User: An arginine stands beside two leucines on a helix of my target, a zinc finger DksA/TraR C4-type domain-containing protein. How does this 63-residue minibinder meet it?

Target: MNTKQYQQALEDEQHIVVAELRTLGVENPENPGDWITTSSGVNEADENVVADRTEDWAARRATLALLETRYKNIIRALNKIEAGTYGTCEICNNAIETARLDANPAARTCKTHLEAEGELEN

Starting binder: DNFFLSEEKKRKIKKIMEKVKELKKLKEFVESSNMSDRRKEFLLAIISQKIDELYELREQIMN

Folding the sequences together gives this model.
Amino acid sequence: MNTKQYQQALEDEQHIVVAELRTLGVENPENPGDWITTSSGVNEADENVVADRTEDWAARRATLALLETRYKNIIRALNKIEAGTYGTCEICNNAIETARLDANPAARTCKTHLEAEGELEN
Amino acid sequence: DNFFLSEEKKRKIKKIMEKVKELKKLKEFVESSNMSDRRKEFLLAIISQKIDELYELREQIMN
């Protein structure tokens, strides 16, 4: 398997994802790869603005959660490339479909185990 | 046991569609936000990719 194209794609996306995570939150210094939401730049002295924007907080938190999972999967995939284990399903150890890796180089499972992927530890 | 008639499969499909609805709301929020077009494009692509994966999961459960 030629992993150079996947490595480049993962590194490119890593930079973008980190930039977005820094906009939405701060990295937990005790647990690298975990991100803590911020108040979207709203200071604590403006409680009325914060209360009126509860829907924005939920959307920001949902976006952060999606990006955090994507970041961890990118790092995991890059480590697999370095270790020579990239492209194998974490559930069944079969090869992950190339179409799936082309669309998502950070995929952890084959299509058969798509449901189980969401339950894997980060 | 019929795939389409299982109560467990109906429950899983319902959970999938609830997640899709939540992601579609997030997509609308991003589309209407003040963030730059570049940021919108990036975030919308991630959200759409997740929605596509959920539809694929639903197809697997139904078949």
């Amino acid at each position: 398997m030629n992993t150079k194209q996947y490595q480049q794609a993962l590194e490119d996306e890593q930079h973008i994802v980190v930039a977005e995570l820094r906009t939405l939150g701060v990295e937990n210094p005790e647990n690298p790869g975990d991100w803590i939401t911020t108040s979207s730049g709203v200071n604590e002295a403006d409680e009325n603005v914060v209360a009126d924007r509860t829907e924005d907080w939920a959307a920001r938190r949902a976006t952060l959660a999606l990006l955090e999972t994507r970041y961890k999967n990118i790092i995991r995939a890059l480590n697999k490339i370095e270790a020579g284990t990239y492209g194998t399903c974490e559930i069944c150890n079969n090869a992950i479909e190339t179409a799936r890796l082309d669309a998502n180089p950070a995929a952890r499972t084959c299509k058969t185990h798509l449901e189980a992927e969401g339950e894997l530890e980060n | 046991d019929n795939f389409f008639l299982s109560e467990e499969k109906k429950r899983k499909i319902k959970k999938i569609m609830e997640k899709v609805k939540e992601l579609k709301k997030l997509k609308e929020f991003v589309e209407s936000s003040n963030m730059s077009d570049r940021r919108k494009e990036f975030l919308l692509a991630i959200i759409s990719q997740k929605i596509d994966e959920l539809y694929e999961l639903r197809e697997q459960i139904m078949n």

Expert: That is the target's Arg70, which meets Ile46 and Gln49 on the binder's second helix. Every structure here, like every gain, loss or tie, is a computational estimate, not a measurement. Each mutant is built on and compared with the best design so far, the reference.

User: Binder Leu26 rests on target Ala59 and Ala62, while Arg39 touches Thr23 and salt-bridges Glu20. Where does Leu26Met with Arg39Trp land?

Expert: Far below the reference in the predictions, with no reliable placement. Losing the salt bridge may matter, but neither replacement is isolated.

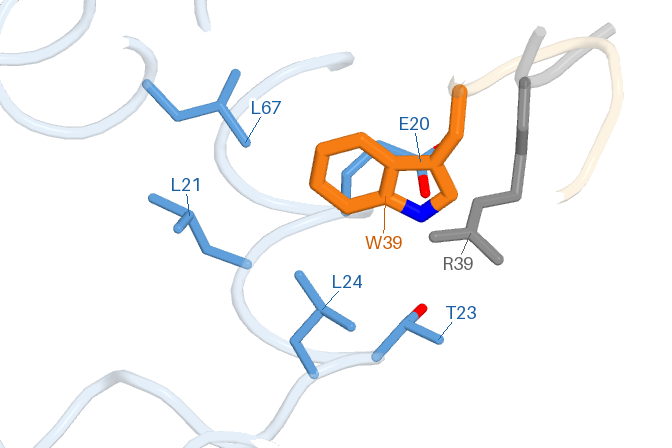
Arg39Trp near target Glu20 and Thr23, with the old side chain gray, the new orange and target residues blue. Each close-up shows one of several predicted models, with close polar atoms joined by dashes; the text goes by what most predictions agree on, which may be fewer bonds.

User: Binder Leu57 lies against target Glu115. Does Leu57Phe improve binding?

Expert: No, predicted binding falls sharply. The pose is uncertain, so a ring too bulky for this spot is only a guess.

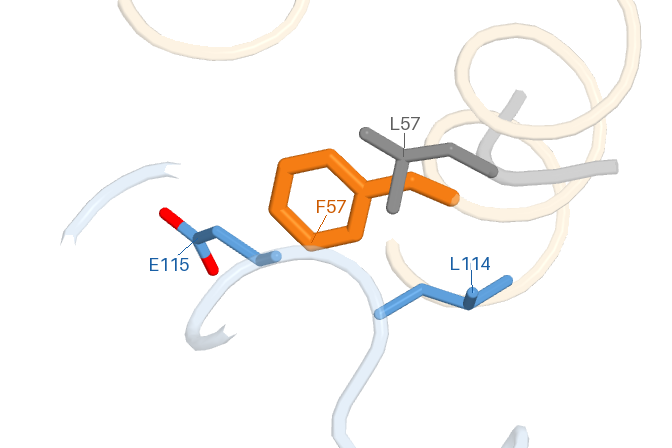
Leu57Phe beside target Leu114 and Glu115.

User: Binder Gln49 hydrogen-bonds to target Arg70 and the Ala103 backbone. Any penalty from Gln49Glu?

Expert: None predicted, and no bonus either. A salt bridge to Arg70 replaces both hydrogen bonds, apparently an even trade.

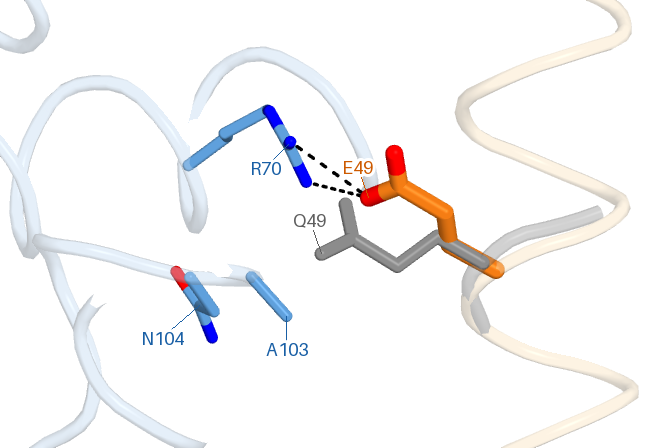
Gln49Glu with target Arg70, Ala103 and Asn104.

User: Binder Phe29 covers target Asp56 and Ala59, and Gln60 hydrogen-bonds to the Lys111 backbone. Where does Phe29Leu with Gln60Asp rank?

Expert: Far lower, as modelled, with no dependable pose. Leucine covers less surface and aspartate cannot donate a hydrogen bond; either could be responsible.

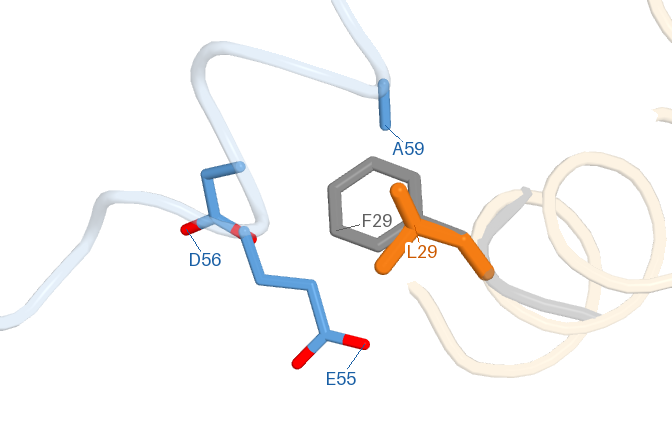
Phe29Leu laid onto the earlier design's pose, near target Asp56 and Ala59.

User: Binder Phe42 sits on target Ile16, Val17 and Glu20, and Ile46 on Arg70. Does Phe42Met with Ile46Leu bind better?

Expert: No, predicted binding is on a par. Met42 adds target Leu67 and Leu46 adds Leu66, but binder Gln49 loses its Arg70 bond, perhaps cancelling the benefit.

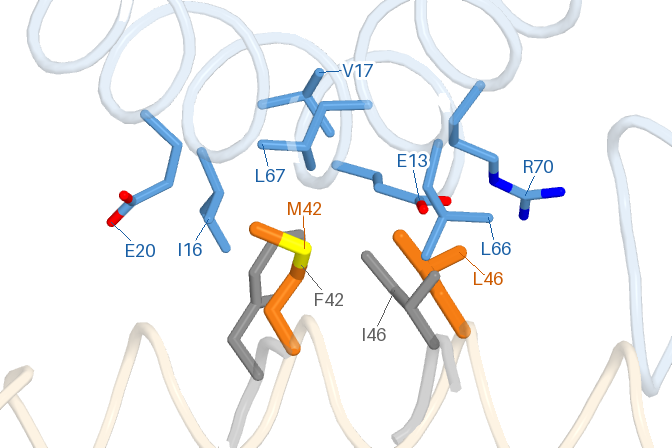
Phe42Met and Ile46Leu with target Ile16, Val17, Leu66, Leu67 and Arg70.

User: Binder Ile46 still touches target Arg70, and Leu57 touches Glu115. Any penalty from Ile46Leu with Leu57Ile?

Expert: None; it's a large predicted bonus, and this becomes the reference. Leu46 adds target Leu66, and binder Ile57 and Glu53 reach Leu114, although Gln49 again releases Arg70. Since the previous mutant also carries Leu46, Ile57 or the pairing probably matters.

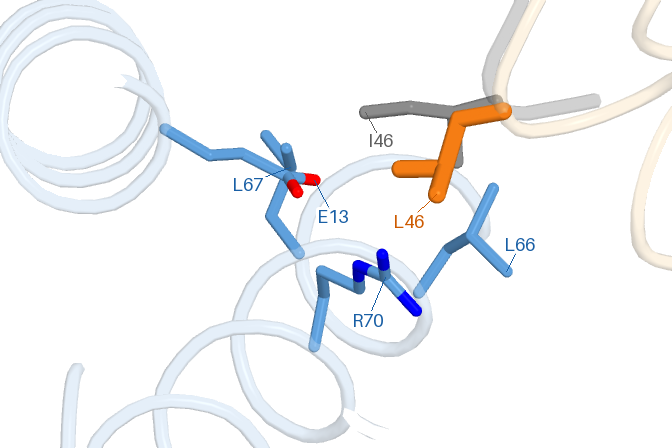
Ile46Leu among target Leu66, Leu67 and Arg70.

User: Binder Leu43 contacts target Thr63 and Leu67, and Leu46 contacts Leu66 and Arg70. Where does Leu43Val with Leu46Asp land?

Expert: Far below the reference, by prediction. Val43 loses Leu67, and Asp46 only grazes Leu66 and Arg70. This patch seems to want nonpolar reach, despite the arginine's charge.

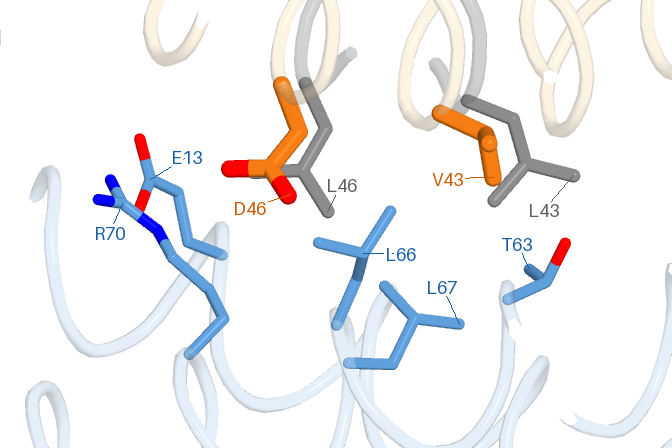
Leu43Val and Leu46Asp facing target Thr63, Leu66, Leu67 and Arg70.

User: Binder Lys9 has no lasting target contact. Does Lys9Arg improve binding?

Expert: No, expected binding is level. Arginine finds no steady partner there either.

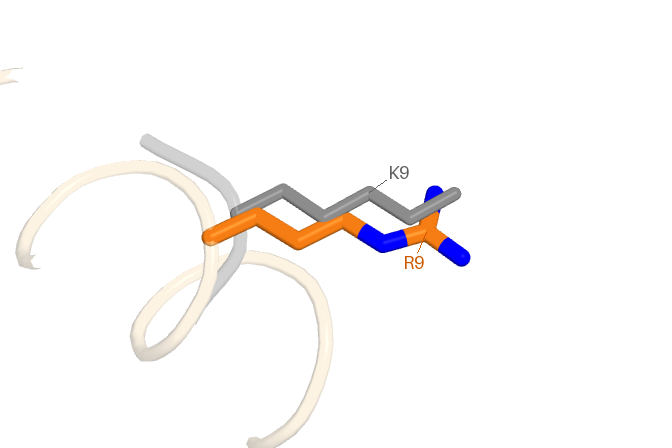
Lys9Arg, with no target residue close enough to draw.

User: Binder Lys12 leans on target Glu115 and salt-bridges it. Any cost to Lys12Arg?

Expert: None; predicted binding improves, and Arg12 joins the reference. The bridge persists without the packing. Arginine's broad charged group may pair better with the carboxylate, though the contacts alone don't explain the gain.

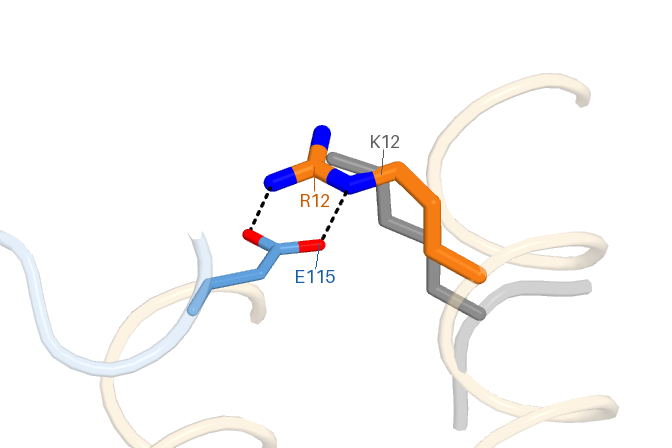
Lys12Arg beside target Glu115.

User: Binder Leu26 touches target Ala59 and Ala62, and Phe29 touches Asp56 and Ala59. Where does Leu26Ala with Phe29Tyr stand?

Expert: Above the reference in the predictions, so both carry forward. Tyr29 lies on Ala59 and Arg60 and hydrogen-bonds to the latter, while Ala26 merely brushes the target. Binder Glu22 gains target Ala62, and Leu43 gains Glu20. The new bond, closer seating allowed by alanine, or both may help.

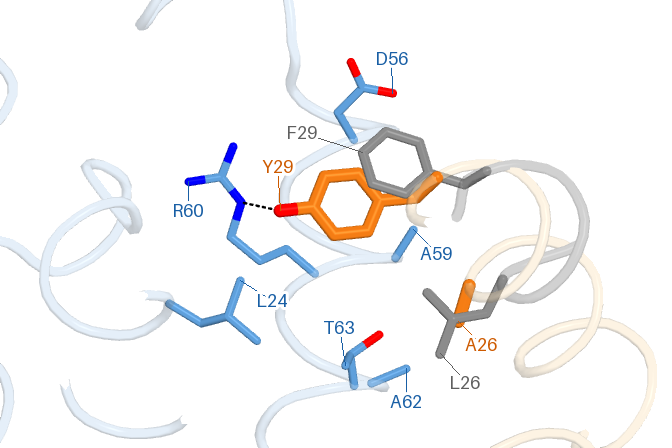
Leu26Ala and Phe29Tyr near target Ala59, Arg60 and Ala62.

User: In this reference, binder Gln49 bonds to target Arg70 again, plus the Ala103 backbone. Does Gln49Leu improve binding?

Expert: No, computed binding is about equal. Leu49 rests on target Asn104, and binder Glu53 hydrogen-bonds to that residue, possibly offsetting the lost bonds.

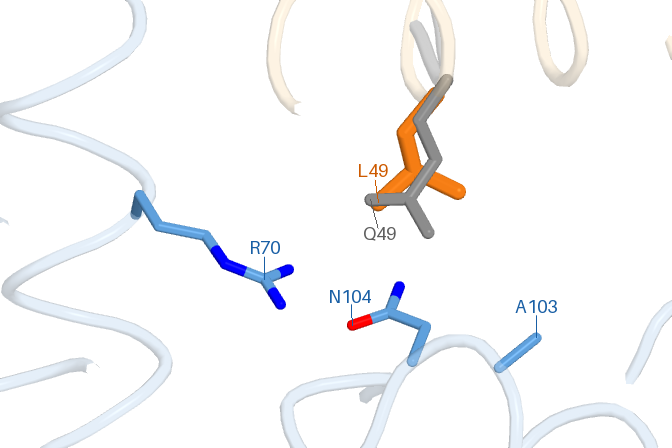
Gln49Leu with target Arg70, Ala103 and Asn104.

User: Binder Tyr29 engages target Ala59 and Arg60, and Leu43 touches Glu20 and Leu67. Any penalty from Tyr29Arg with Leu43Phe?

Expert: Yes, a predicted penalty. Arg29 shifts to Ala58 and Ala59, losing the Arg60 bond, while Phe43 adds Thr63. Repulsion from Arg60 or crowding by the new ring could explain it.

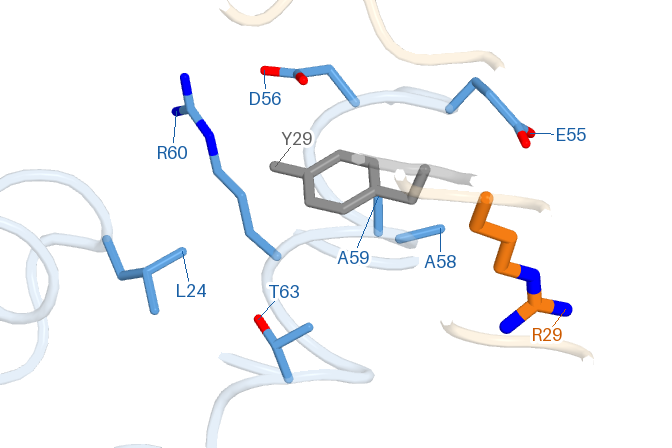
Tyr29Arg near target Ala58, Ala59 and Arg60.

User: Binder Glu7, in the first helix, and Asn34, in a loop, lack steady target contacts. Where does Glu7Pro with Asn34Asp land?

Expert: On par, as modelled, probably because neither new residue engages the target.

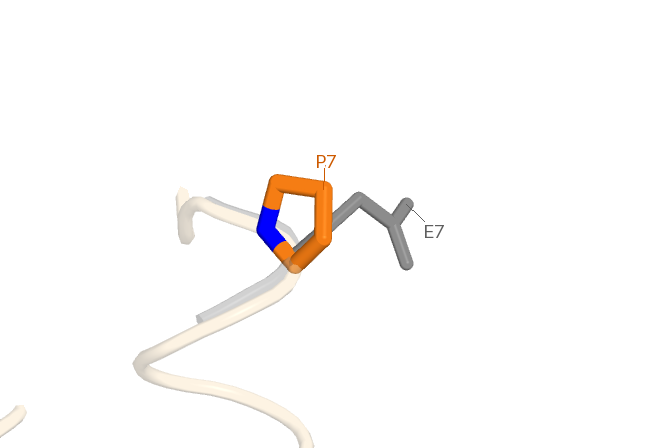
Glu7Pro, with no target residue within drawing range.

User: Binder Tyr29 meets target Ala59 and Arg60, and Leu46 now spans Leu66, Leu67 and Arg70. Does Tyr29Gln with Leu46Trp bind better?

Expert: No, predicted binding declines steeply. Gln29 keeps only Ala59, and Trp46 loses Leu67. The missing Arg60 bond and an oversized ring are both plausible causes.

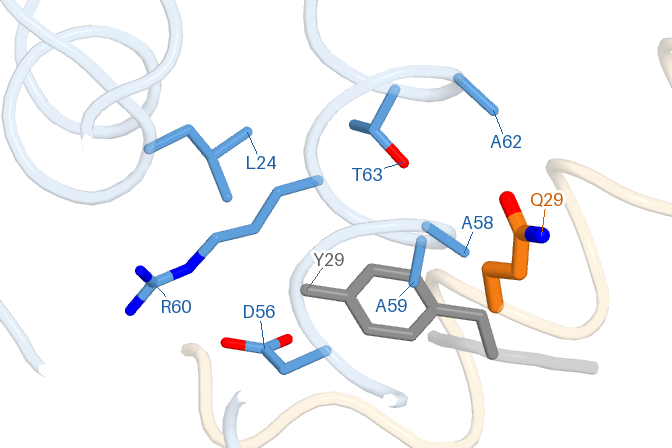
Tyr29Gln near target Ala59 and Arg60.

User: Binder Ala26 skims target Ala59, Ala62 and Thr63, and Ile57 contacts Leu114 and Glu115. Any penalty from Ala26Val with Ile57Tyr?

Expert: Yes, a large one is predicted. Val26 presses on Thr63 and Tyr57 adds a hydrogen bond to Glu115, yet binder Glu22, Leu43 and Leu46 all lose contacts. The added bulk may lever the helices away from the target.

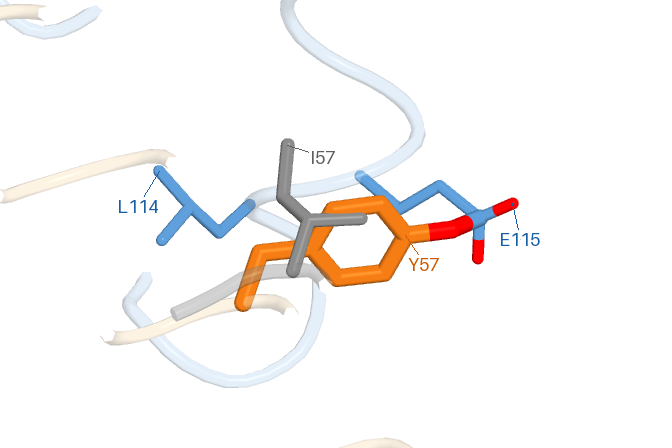
Ile57Tyr beside target Leu114 and Glu115.

User: Binder Leu46 touches target Leu66, Leu67 and Arg70. Binder Glu53 salt-bridges Arg100 and touches Leu114, near Glu117. Where does Leu46Phe with Glu53Lys rank?

Expert: Far below the reference, by prediction. Phe46 keeps the same partners, but binder Phe42 loses target Glu13 and Val17. Lys53 pairs with Glu117 while facing the like-charged Arg100. That repulsion, the larger ring, or both may hurt.

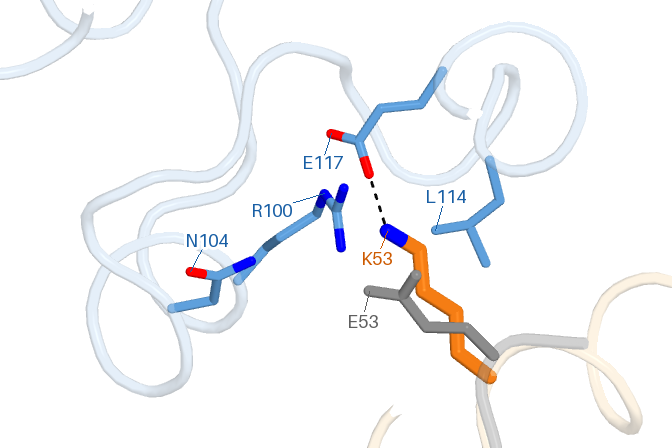
Glu53Lys among target Arg100, Leu114 and Glu117.

User: Binder Arg39 salt-bridges target Glu20 and touches Thr23, and Glu56 lies against Lys111 and Leu114. Does Arg39Val with Glu56Leu improve binding?

Expert: No, expected binding declines. Val39 touches Glu20 without a bridge, and Leu56 keeps only Leu114. Removing charges near oppositely charged target residues is a likely cause.

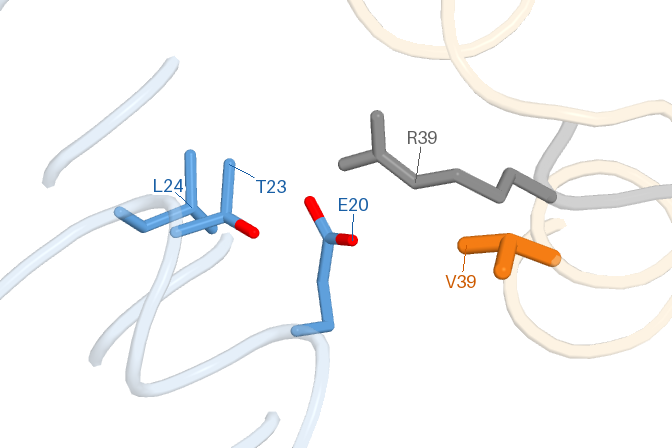
Arg39Val near target Glu20, Thr23 and Leu24.

User: Which design comes out best, and what does this target want?

Expert: The one carrying Lys12Arg, Leu26Ala, Phe29Tyr, Ile46Leu and Leu57Ile, which has a confidently modelled interface and is predicted to bind far better than the start.

Final binder: DNFFLSEEKKRRIKKIMEKVKELKKAKEYVESSNMSDRRKEFLLALISQKIDELYEIREQIMN

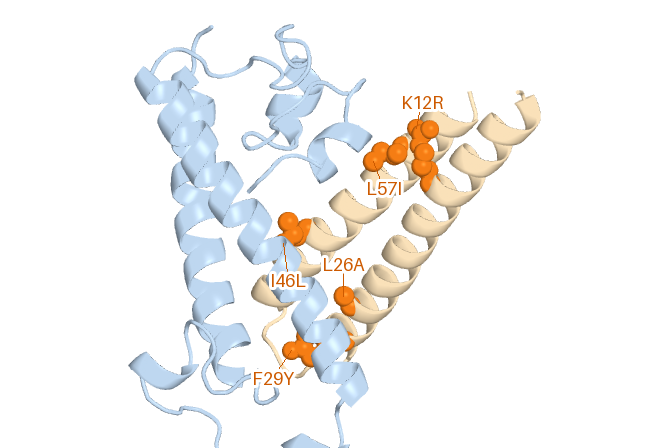
The final complex, target pale blue and binder pale orange, with side chains that differ from the start as orange spheres.

The predictions favor medium-sized aliphatic residues along the binder's second helix: Leu43 and Leu46 at the target's Leu66, Leu67 and Arg70 patch, and Ile57 at Leu114 and Glu115. On the first helix, they favor Arg12 opposite target Glu115, and small Ala26 together with Tyr29, which bonds to target Arg60. They also support keeping binder Arg39 and Glu53 paired with target Glu20 and Arg100. Binder position 49 is tolerant, and the replacements away from the interface bring nothing.

They disfavor aromatic residues at binder positions 46 and 57, aspartate at 46, and removing the ring at 29, though most of those warnings come from paired replacements, which leave individual blame uncertain.